Scientist: The target is a bacterial esterase, or perhaps one domain of it, with this sequence: MNLKNTLLEALGIEITENTAERCVAVMPVDRRTVQPFGYLHGGASAALAETAASVGAQHFIDQSSQACVGLEINANHLKSVKEGGTVTAVAEPVHTGRATIVYDIKIYDEKERLICVSRCTLAVITK
The binder we start from is a 124-residue nanobody: QVQLQESGGGLVQAGDSLRLSCAASGRTFSIPTMGWFRQAPGKEREFVAGIGTIIGSTHYADFVKGRFTISRDNVKNTVYLQMNSLKPEDTAVYYCAASERNLEDLDNLEPWYWGQGTQVTVSS

Computed backbone of the complex, before any changes:
């Protein structure tokens, strides 16, 4: 997958595990992803969560004839994260239907404290 | 009900390496942290290394940085401690431990589930 000139490159997002059971993605907490007061931006967390869900969802479609597109995402930001280090999203499927796939995503800091909970719905469409 | 079984201890020479293993059984999926402690004769049990079971984050006591590495195998529910460049000062009973607390609480010894311990002896 070529990530050059994508949001993933812009935010420094990297996929570190990718199975049908879970998809794990990491993102730095640095000048690319912080809000004006030097804490992780909630929108960057949402982008990380949607990325992990979208990548993981590929396991549940026929990629020759189908695609996944984002339909809805929500995120609750539970703990602030100062600039420095990384955060990690763990995305697990909770529904794998013919028309929709739903992921639960939890984001953790480097001490495995839960900083965000998210749910993402992907629509399965015919190419 | 977490049960922990250590293995891999023994007698080695200073400078040698040794790998400890800890197999966990029971309800290990609800236990976010596993780690290693050690106790030398006449001393208090002290933290060596910890690893989170969610994403694999690690934390080390200052005295072992650079020499010891903690890792995990989620499929086998097993945690390893690779100990390199061993010194006589590393001689102790090494205990595997598991906690319902996050890695940020690694200095808090409670609540921990404990293994029986494995002896590591490093001769000069």
């Amino acid at each position: 997958m070529n990530l050059k000139n994508t949001l993933l490159e812009a935010l420094g997002i990297e996929i570190t595990e990718n199975t049908a059971e879970r998809c794990v993605a990491v993102m730095p907490v640095d000048r690319r992803t912080v809000q004006p007061f030097g804490y992780l931006h909630g929108g960057a967390s949402a982008a990380l969560a949607e990325t992990a869900a979208s990548v993981g969802a590929q396991h549940f479609i026929d990629q020759s004839s189908q695609a996944c597109v984002g339909l809805e995402i929500n995120a609750n930001h539970l703990k602030s994260v100062k600039e420095g280090g990384t955060v990690t999203a763990v995305a697990e499927p909770v529904h794998t239907g013919r028309a929709t796939i739903v992921y639960d995503i939890k984001i953790y800091d480097e001490k495995e404290r839960l900083i965000c909970v998210s749910r993402c719905t992907l629509a399965v469409i015919t190419k | 009900q977490v049960q922990l079984q250590e293995s891999g201890g023994g007698l080695v020479q200073a400078g040698d390496s040794l790998r400890l293993s800890c197999a966990a059984s029971g309800r290990t999926f609800s236990i976010p942290t596993m780690g290693w402690f050690r106790q030398a004769p006449g001393k208090e049990r002290e933290f060596v290394a910890g690893i989170g079971t969610i994403i694999g984050s690690t934390h080390y006591a200052d005295f072992v940085k650079g020499r010891f590495t903690i890792s995990r195998d989620n499929v086998k529910n097993t945690v390893y401690l690779q100990m390199n460049s061993l010194k006589p000062e590393d001689t102790a009973v090494y205990y595997c431990a598991a906690s319902e607390r996050n890695l940020e609480d690694l200095d808090n010894l409670e609540p921990w589930y404990w293994g029986q311990g494995t002896q590591v002896t490093v001769s000069s």
Numbering simply runs along each chain. Where on the esterase does the nanobody sit?

Colleague: On a strand edge and the loop that follows it. The strands offer Arg22, Thr88, Val90 and Tyr108; the loop runs Asp109, Glu110, Lys111, Glu112, Arg113. In the starting model, two of the binder's loops do the work. From CDR2, Ile54 and Ile55 lie against the target's Tyr108, and Ile55 also reaches Thr88 and Glu112. The backbones of residues 54 to 57 hydrogen-bond to Glu112, and the side chain of Ser57 hydrogen-bonds to the backbone of Glu110. From CDR3, Glu104 forms a salt bridge with the target's Arg113.

Scientist: How far can we trust what follows?

Colleague: The structures are models, and every gain or loss in binding is computed; nothing here has been measured. Whether any of these designs really binds is unknown.

Scientist: Start with CDR1, then. Does binding survive P32K intact?

Colleague: Yes, and it is predicted to improve, so Lys32 joins the incumbent. Contacts say little: Pro32 only grazes the target's Glu112, and so does Lys32. My inference is that a positive charge near a negative one helps, even without a firm contact.

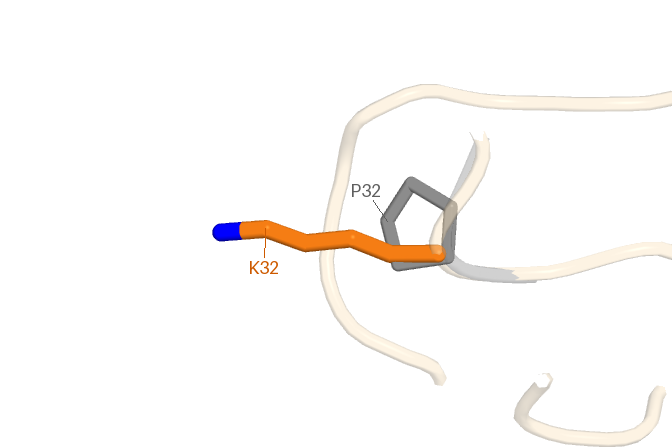
Close-up of P32K, old side chain gray and new one orange, with no target residue (blue) close enough to be drawn. Dashes in these pictures mark polar contacts in a single prediction; the description keeps to bonds found in a majority of the models.

Scientist: Next, three mutations together: S57L in CDR2, with N102T and P111L in CDR3. Do they strengthen or weaken the complex with the target?

Colleague: They strengthen it, by prediction, and all three are carried forward. Leu57 loses the serine's side-chain hydrogen bond to the backbone of Glu110, but rests on Glu110 and Glu112. Asn102 had only light contacts; Thr102 hydrogen-bonds to the backbone of Lys111 and lies against Glu112 and Arg113. Its neighbor Leu103 now pairs backbone to backbone with Lys111 and covers its side chain. Residue 111 has no steady contact before or after. The CDR3 contacts probably matter, but the gain can't be divided among the three.

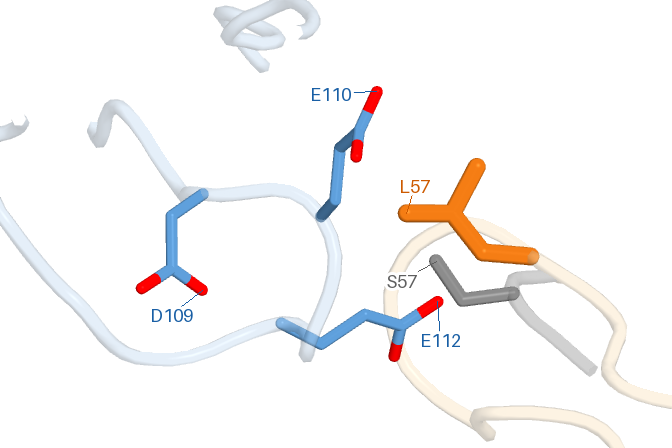
Close-up of S57L, with the target's Asp109, Glu110 and Glu112.

Scientist: Thr102 now sits between Glu112 and Arg113 of the target. Does T102D strengthen the binding of the binder?

Colleague: No, binding is predicted to get weaker, and the incumbent keeps Thr102. Asp102 still touches Arg113, but the hydrogen bond to the backbone of Lys111 and the contact with Glu112 are gone. Leu103 loses its hold on Glu112 too. A likely reason is that a negative side chain is unwelcome beside the target's own Glu112.

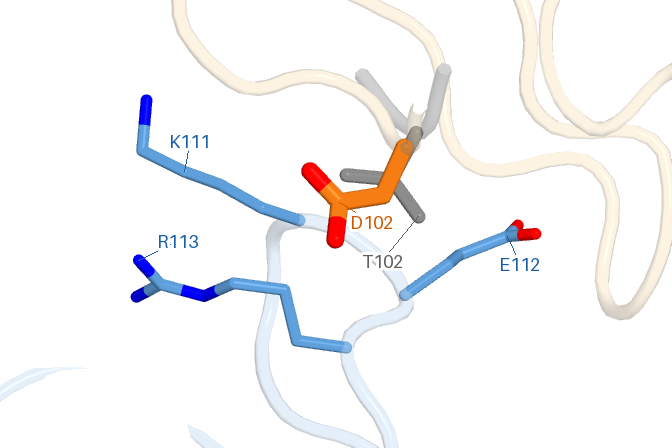
Close-up of T102D, with the target's Lys111, Glu112 and Arg113.

Scientist: Another group of three: T53V and G56N in CDR2, L103A in CDR3. Does binding survive them intact?

Colleague: No, it weakens in the predictions, so none is kept. Residues 53 and 56 keep their backbone hydrogen bonds to Glu112. The visible change is at 103, where leucine covered Lys111 and Glu112 and alanine only grazes Lys111, without the backbone pairing. Ile54 also loses a backbone hydrogen bond to Arg22, and Thr102 its bond to Lys111. The smaller side chain at 103 is a plausible cause, but this variant doesn't isolate it.

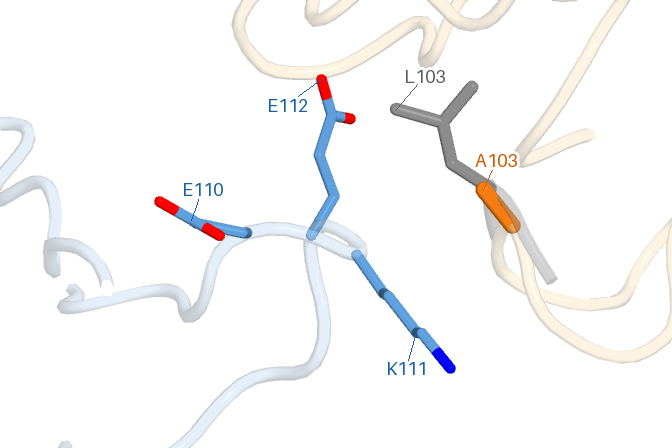
Close-up of L103A, with the target's Glu110, Lys111 and Glu112.

Scientist: Back to 57, where the incumbent has leucine. Does L57N strengthen or weaken the complex?

Colleague: It strengthens it, again by prediction, and Asn57 becomes part of the incumbent. The asparagine side chain hydrogen-bonds to the backbone of Glu110, which leucine cannot do, while the backbone bond to Glu112 stays. There is a price elsewhere: Ile54 loses its bond to Arg22, and Thr102 its bond to the backbone of Lys111. I infer that a polar side chain suits this polar stretch of loop better than a greasy one.

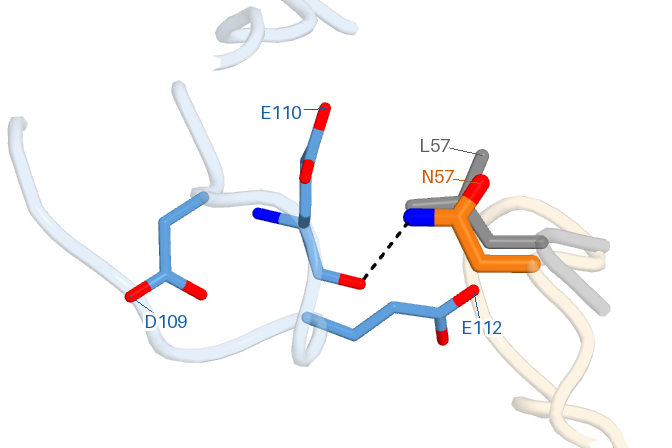
Close-up of L57N, with the target's Asp109, Glu110 and Glu112.

Scientist: Thr102 still lies against Glu112 and Arg113. Does T102Y strengthen the binding?

Colleague: No, binding is predicted to become much weaker, and Thr102 stays. Tyr102 touches the same two target residues, and Glu104 even gains contact with Lys111. What disappears is the backbone pairing between Leu103 and Lys111. Perhaps the bulky ring pushes its neighbor out of place.

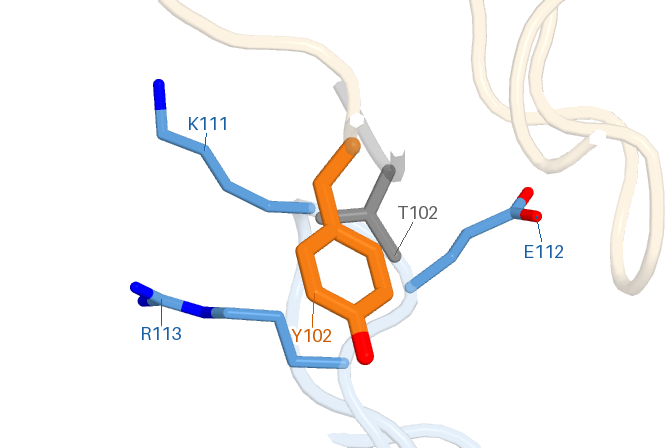
Close-up of T102Y, with the target's Lys111, Glu112 and Arg113.

Scientist: Then Leu103 itself, which covers Lys111 and pairs with its backbone. Does binding survive L103N intact?

Colleague: No, the model predicts a large loss, and the mutation is dropped. Asn103 merely grazes Lys111, the backbone pairing goes, and Thr102 loses its contact with Glu112. Ile54 regains its bond to Arg22, which evidently doesn't compensate. Here the change stands alone, so the loss belongs to it. Asparagine is shorter and more polar than leucine, so it is probably a poorer cover for the lysine's long carbon chain.

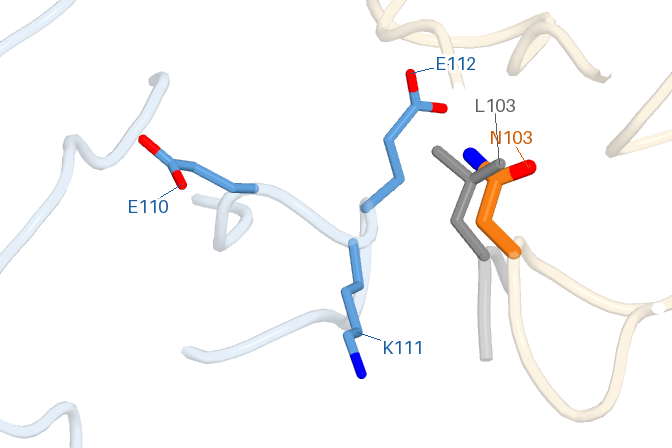
Close-up of L103N, with the target's Glu110, Lys111 and Glu112.

Scientist: Now G52I in CDR2, with T102V and L103G in CDR3. Do they strengthen or weaken the complex?

Colleague: They weaken it severely, as predicted, and the incumbent is unchanged. The model can't place this variant reliably, so there are no new contacts to read. Before, Gly52 only grazed Glu112, while Thr102 and Leu103 held the Lys111 to Arg113 stretch. Glycine strips away the side chain at 103, which likely hurts, but the three can't be separated.

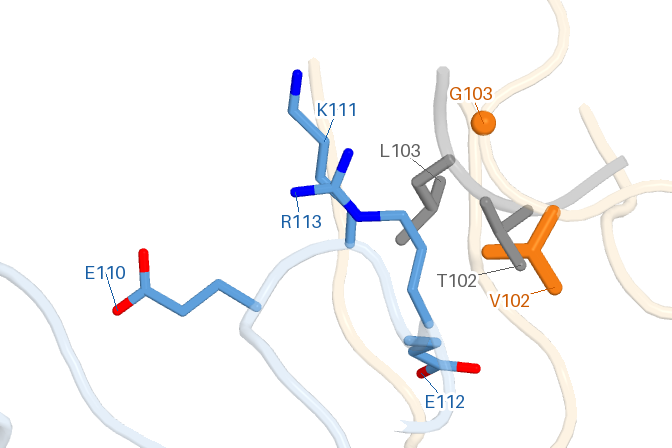
Close-up of T102V and L103G, laid onto the earlier design's pose, with the target's Glu110, Lys111, Glu112 and Arg113.

Scientist: Ile55 touches Thr88, Tyr108 and Glu112, and its backbone bonds to Glu112. Does I55P strengthen the binding?

Colleague: No, the predicted binding is far weaker, and Ile55 remains. The model no longer settles on a trustworthy position for the binder. Proline is rigid and restricts the backbone, which is probably a poor fit where the backbone itself holds the target.

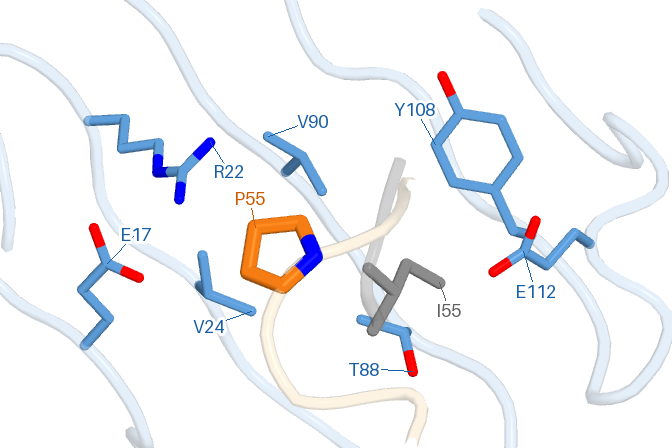
Close-up of I55P, with target residues including Arg22, Thr88, Val90, Tyr108 and Glu112.

Scientist: At 103 again, a side chain that is also nonpolar: does binding survive L103M intact?

Colleague: No, it is predicted to weaken, though less drastically than with asparagine. Leucine stays in the incumbent. Met103 still covers Lys111, but the backbone pairing with that residue is lost. So a nonpolar side chain seems to keep part of what leucine provides, not all of it.

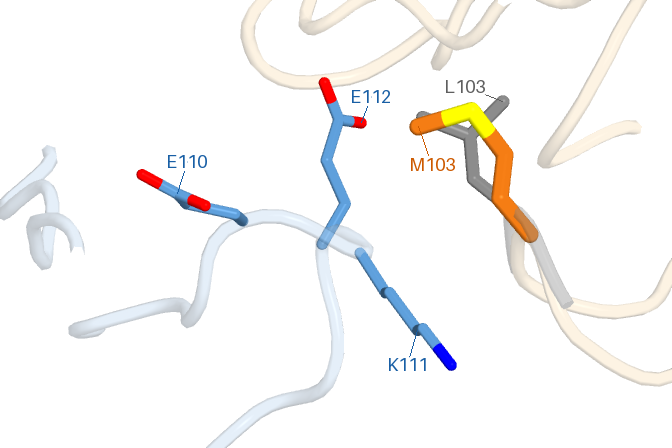
Close-up of L103M, with the target's Glu110, Lys111 and Glu112.

Scientist: Three more together: G52N and I54H in CDR2, T102K in CDR3. Do they strengthen or weaken the complex?

Colleague: They weaken it heavily in the predictions, and all three are set aside. Once more the model gives no dependable placement. In the incumbent, Ile54 lies on Tyr108 and its backbone bonds to Glu112, while Thr102 touches Glu112 and Arg113. Lys102 would bring a positive charge close to Arg113, a possible problem, but nothing here singles out one mutation.

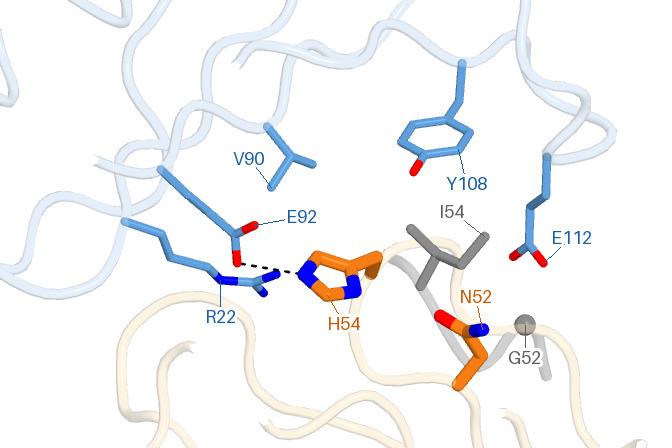
Close-up of I54H and G52N, with the target's Arg22, Val90, Glu92, Tyr108 and Glu112.

Scientist: What about returning residue 57 to its original serine? Does N57S strengthen the binding?

Colleague: No, binding is predicted to get weaker, so Asn57 stays. The contacts don't explain it. Ser57 keeps the side-chain bond to the backbone of Glu110 and the backbone bond to Glu112, and even adds a side-chain hydrogen bond to Glu112. Counting hydrogen bonds would have misled us.

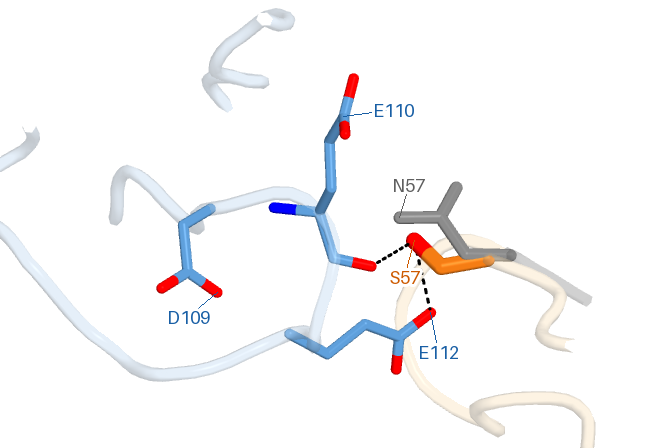
Close-up of N57S, with the target's Asp109, Glu110 and Glu112.

Scientist: Does binding survive I55P and L103Y together?

Colleague: No, the predicted loss is large, and neither is kept. The binder's placement is unreliable again. I55P alone already did this to the same incumbent, so the proline is enough to account for it. What Tyr103 would do by itself remains unknown.

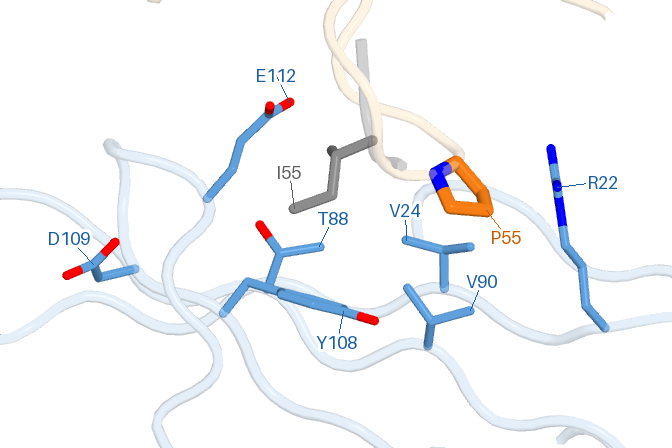
Close-up of I55P, with target residues including Arg22, Thr88, Val90, Tyr108 and Glu112.

Scientist: A milder pair, then: I55V and L103T. Do they strengthen or weaken the complex?

Colleague: They weaken it greatly, according to the model, and the incumbent stands. Val55 keeps every contact isoleucine had. Thr103 only grazes Lys111 and loses the backbone pairing, and Thr102 lets go of Glu112. That resembles L103N, so suspicion falls on the smaller, more polar residue at 103, though the pair was never split.

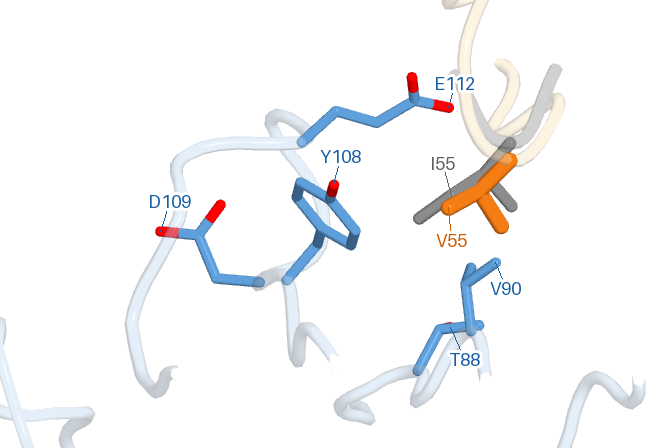
Close-up of I55V, with the target's Thr88, Val90, Tyr108, Asp109 and Glu112.

Scientist: Gly56 offers only its backbone, bonded to Glu112. Does G56L strengthen the binding?

Colleague: No, it is predicted to weaken it, and glycine is retained. Leu56 keeps the same backbone bond, so the contacts give no reason. Added bulk in a tight spot is one possibility, no more.

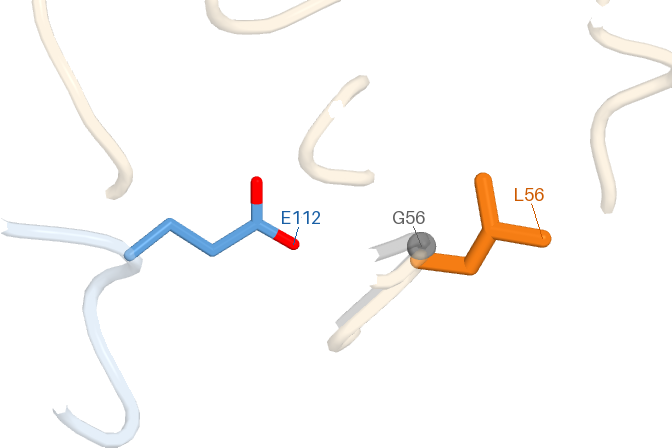
Close-up of G56L, with the target's Glu112.

Scientist: Now F29D in CDR1 together with I55L in CDR2. Does binding survive intact?

Colleague: Yes, and it improves in the predictions, so both enter the incumbent. Leu55 keeps the contacts with Thr88, Tyr108 and Glu112 and the backbone bond to Glu112. Residue 29 has no steady contact either way. The contacts therefore don't explain the gain, and it can't be assigned to either mutation.

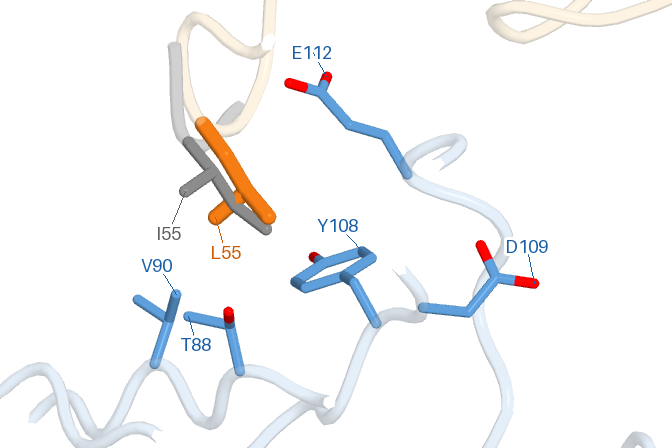
Close-up of I55L, with the target's Thr88, Val90, Tyr108, Asp109 and Glu112.

Scientist: In this incumbent Leu103 covers both Lys111 and Glu112. Does L103Q strengthen or weaken the complex?

Colleague: It weakens it badly, by prediction, and Leu103 stays. Gln103 merely skims Glu110, Lys111 and Glu112, and the backbone pairing with Lys111 is gone. Glutamine has length but is polar, so size alone doesn't seem to be what counts here.

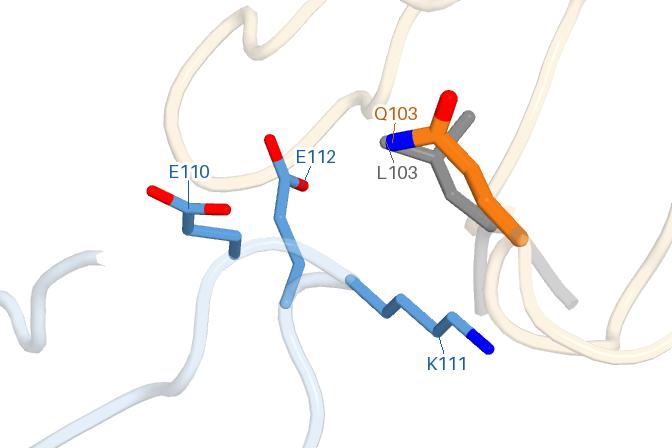
Close-up of L103Q, with the target's Glu110, Lys111 and Glu112.

Scientist: Which design stands at the end?

Colleague: The one with F29D, P32K, I55L, S57N, N102T and P111L, predicted to bind far better than the start. Its sequence is: QVQLQESGGGLVQAGDSLRLSCAASGRTDSIKTMGWFRQAPGKEREFVAGIGTILGNTHYADFVKGRFTISRDNVKNTVYLQMNSLKPEDTAVYYCAASERTLEDLDNLELWYWGQGTQVTVSS

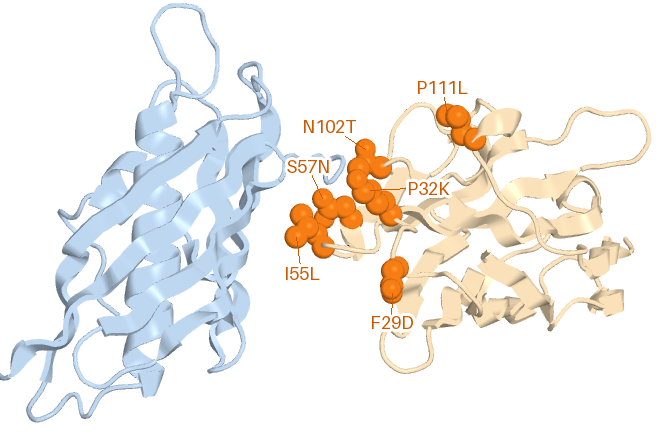
The whole final complex, target pale blue and binder pale orange, with the side chains that differ from the start as orange spheres.

Scientist: So what does this target want from a binder?

Colleague: The predictions favor a CDR2 that lays its backbone along Glu112, with residues 53 to 57 all bonding there. At 55 they favor a branched nonpolar side chain against Thr88 and Tyr108; leucine is in the best design, though it arrived with F29D, and proline is to be avoided. Ile54 also covers Tyr108, but its only replacement came in a group. Position 56 is best left as glycine. At 57, asparagine is favored over both leucine and serine, for reasons the contacts only partly show.

Scientist: And CDR3?

Colleague: Position 103 is the clearest lesson: keep leucine, which covers Lys111 and pairs with its backbone. Asparagine and glutamine cost a great deal, methionine less. At 102, a small, uncharged threonine is favored; aspartate and tyrosine both do worse. Glu104 holds Arg113 through a salt bridge and was never changed, so keeping it is sensible but untested. In CDR1, a lysine at 32 is favored near Glu112. Above all, similar contacts don't guarantee similar predicted binding: T102Y, N57S and G56L all keep their own main contacts and still lose.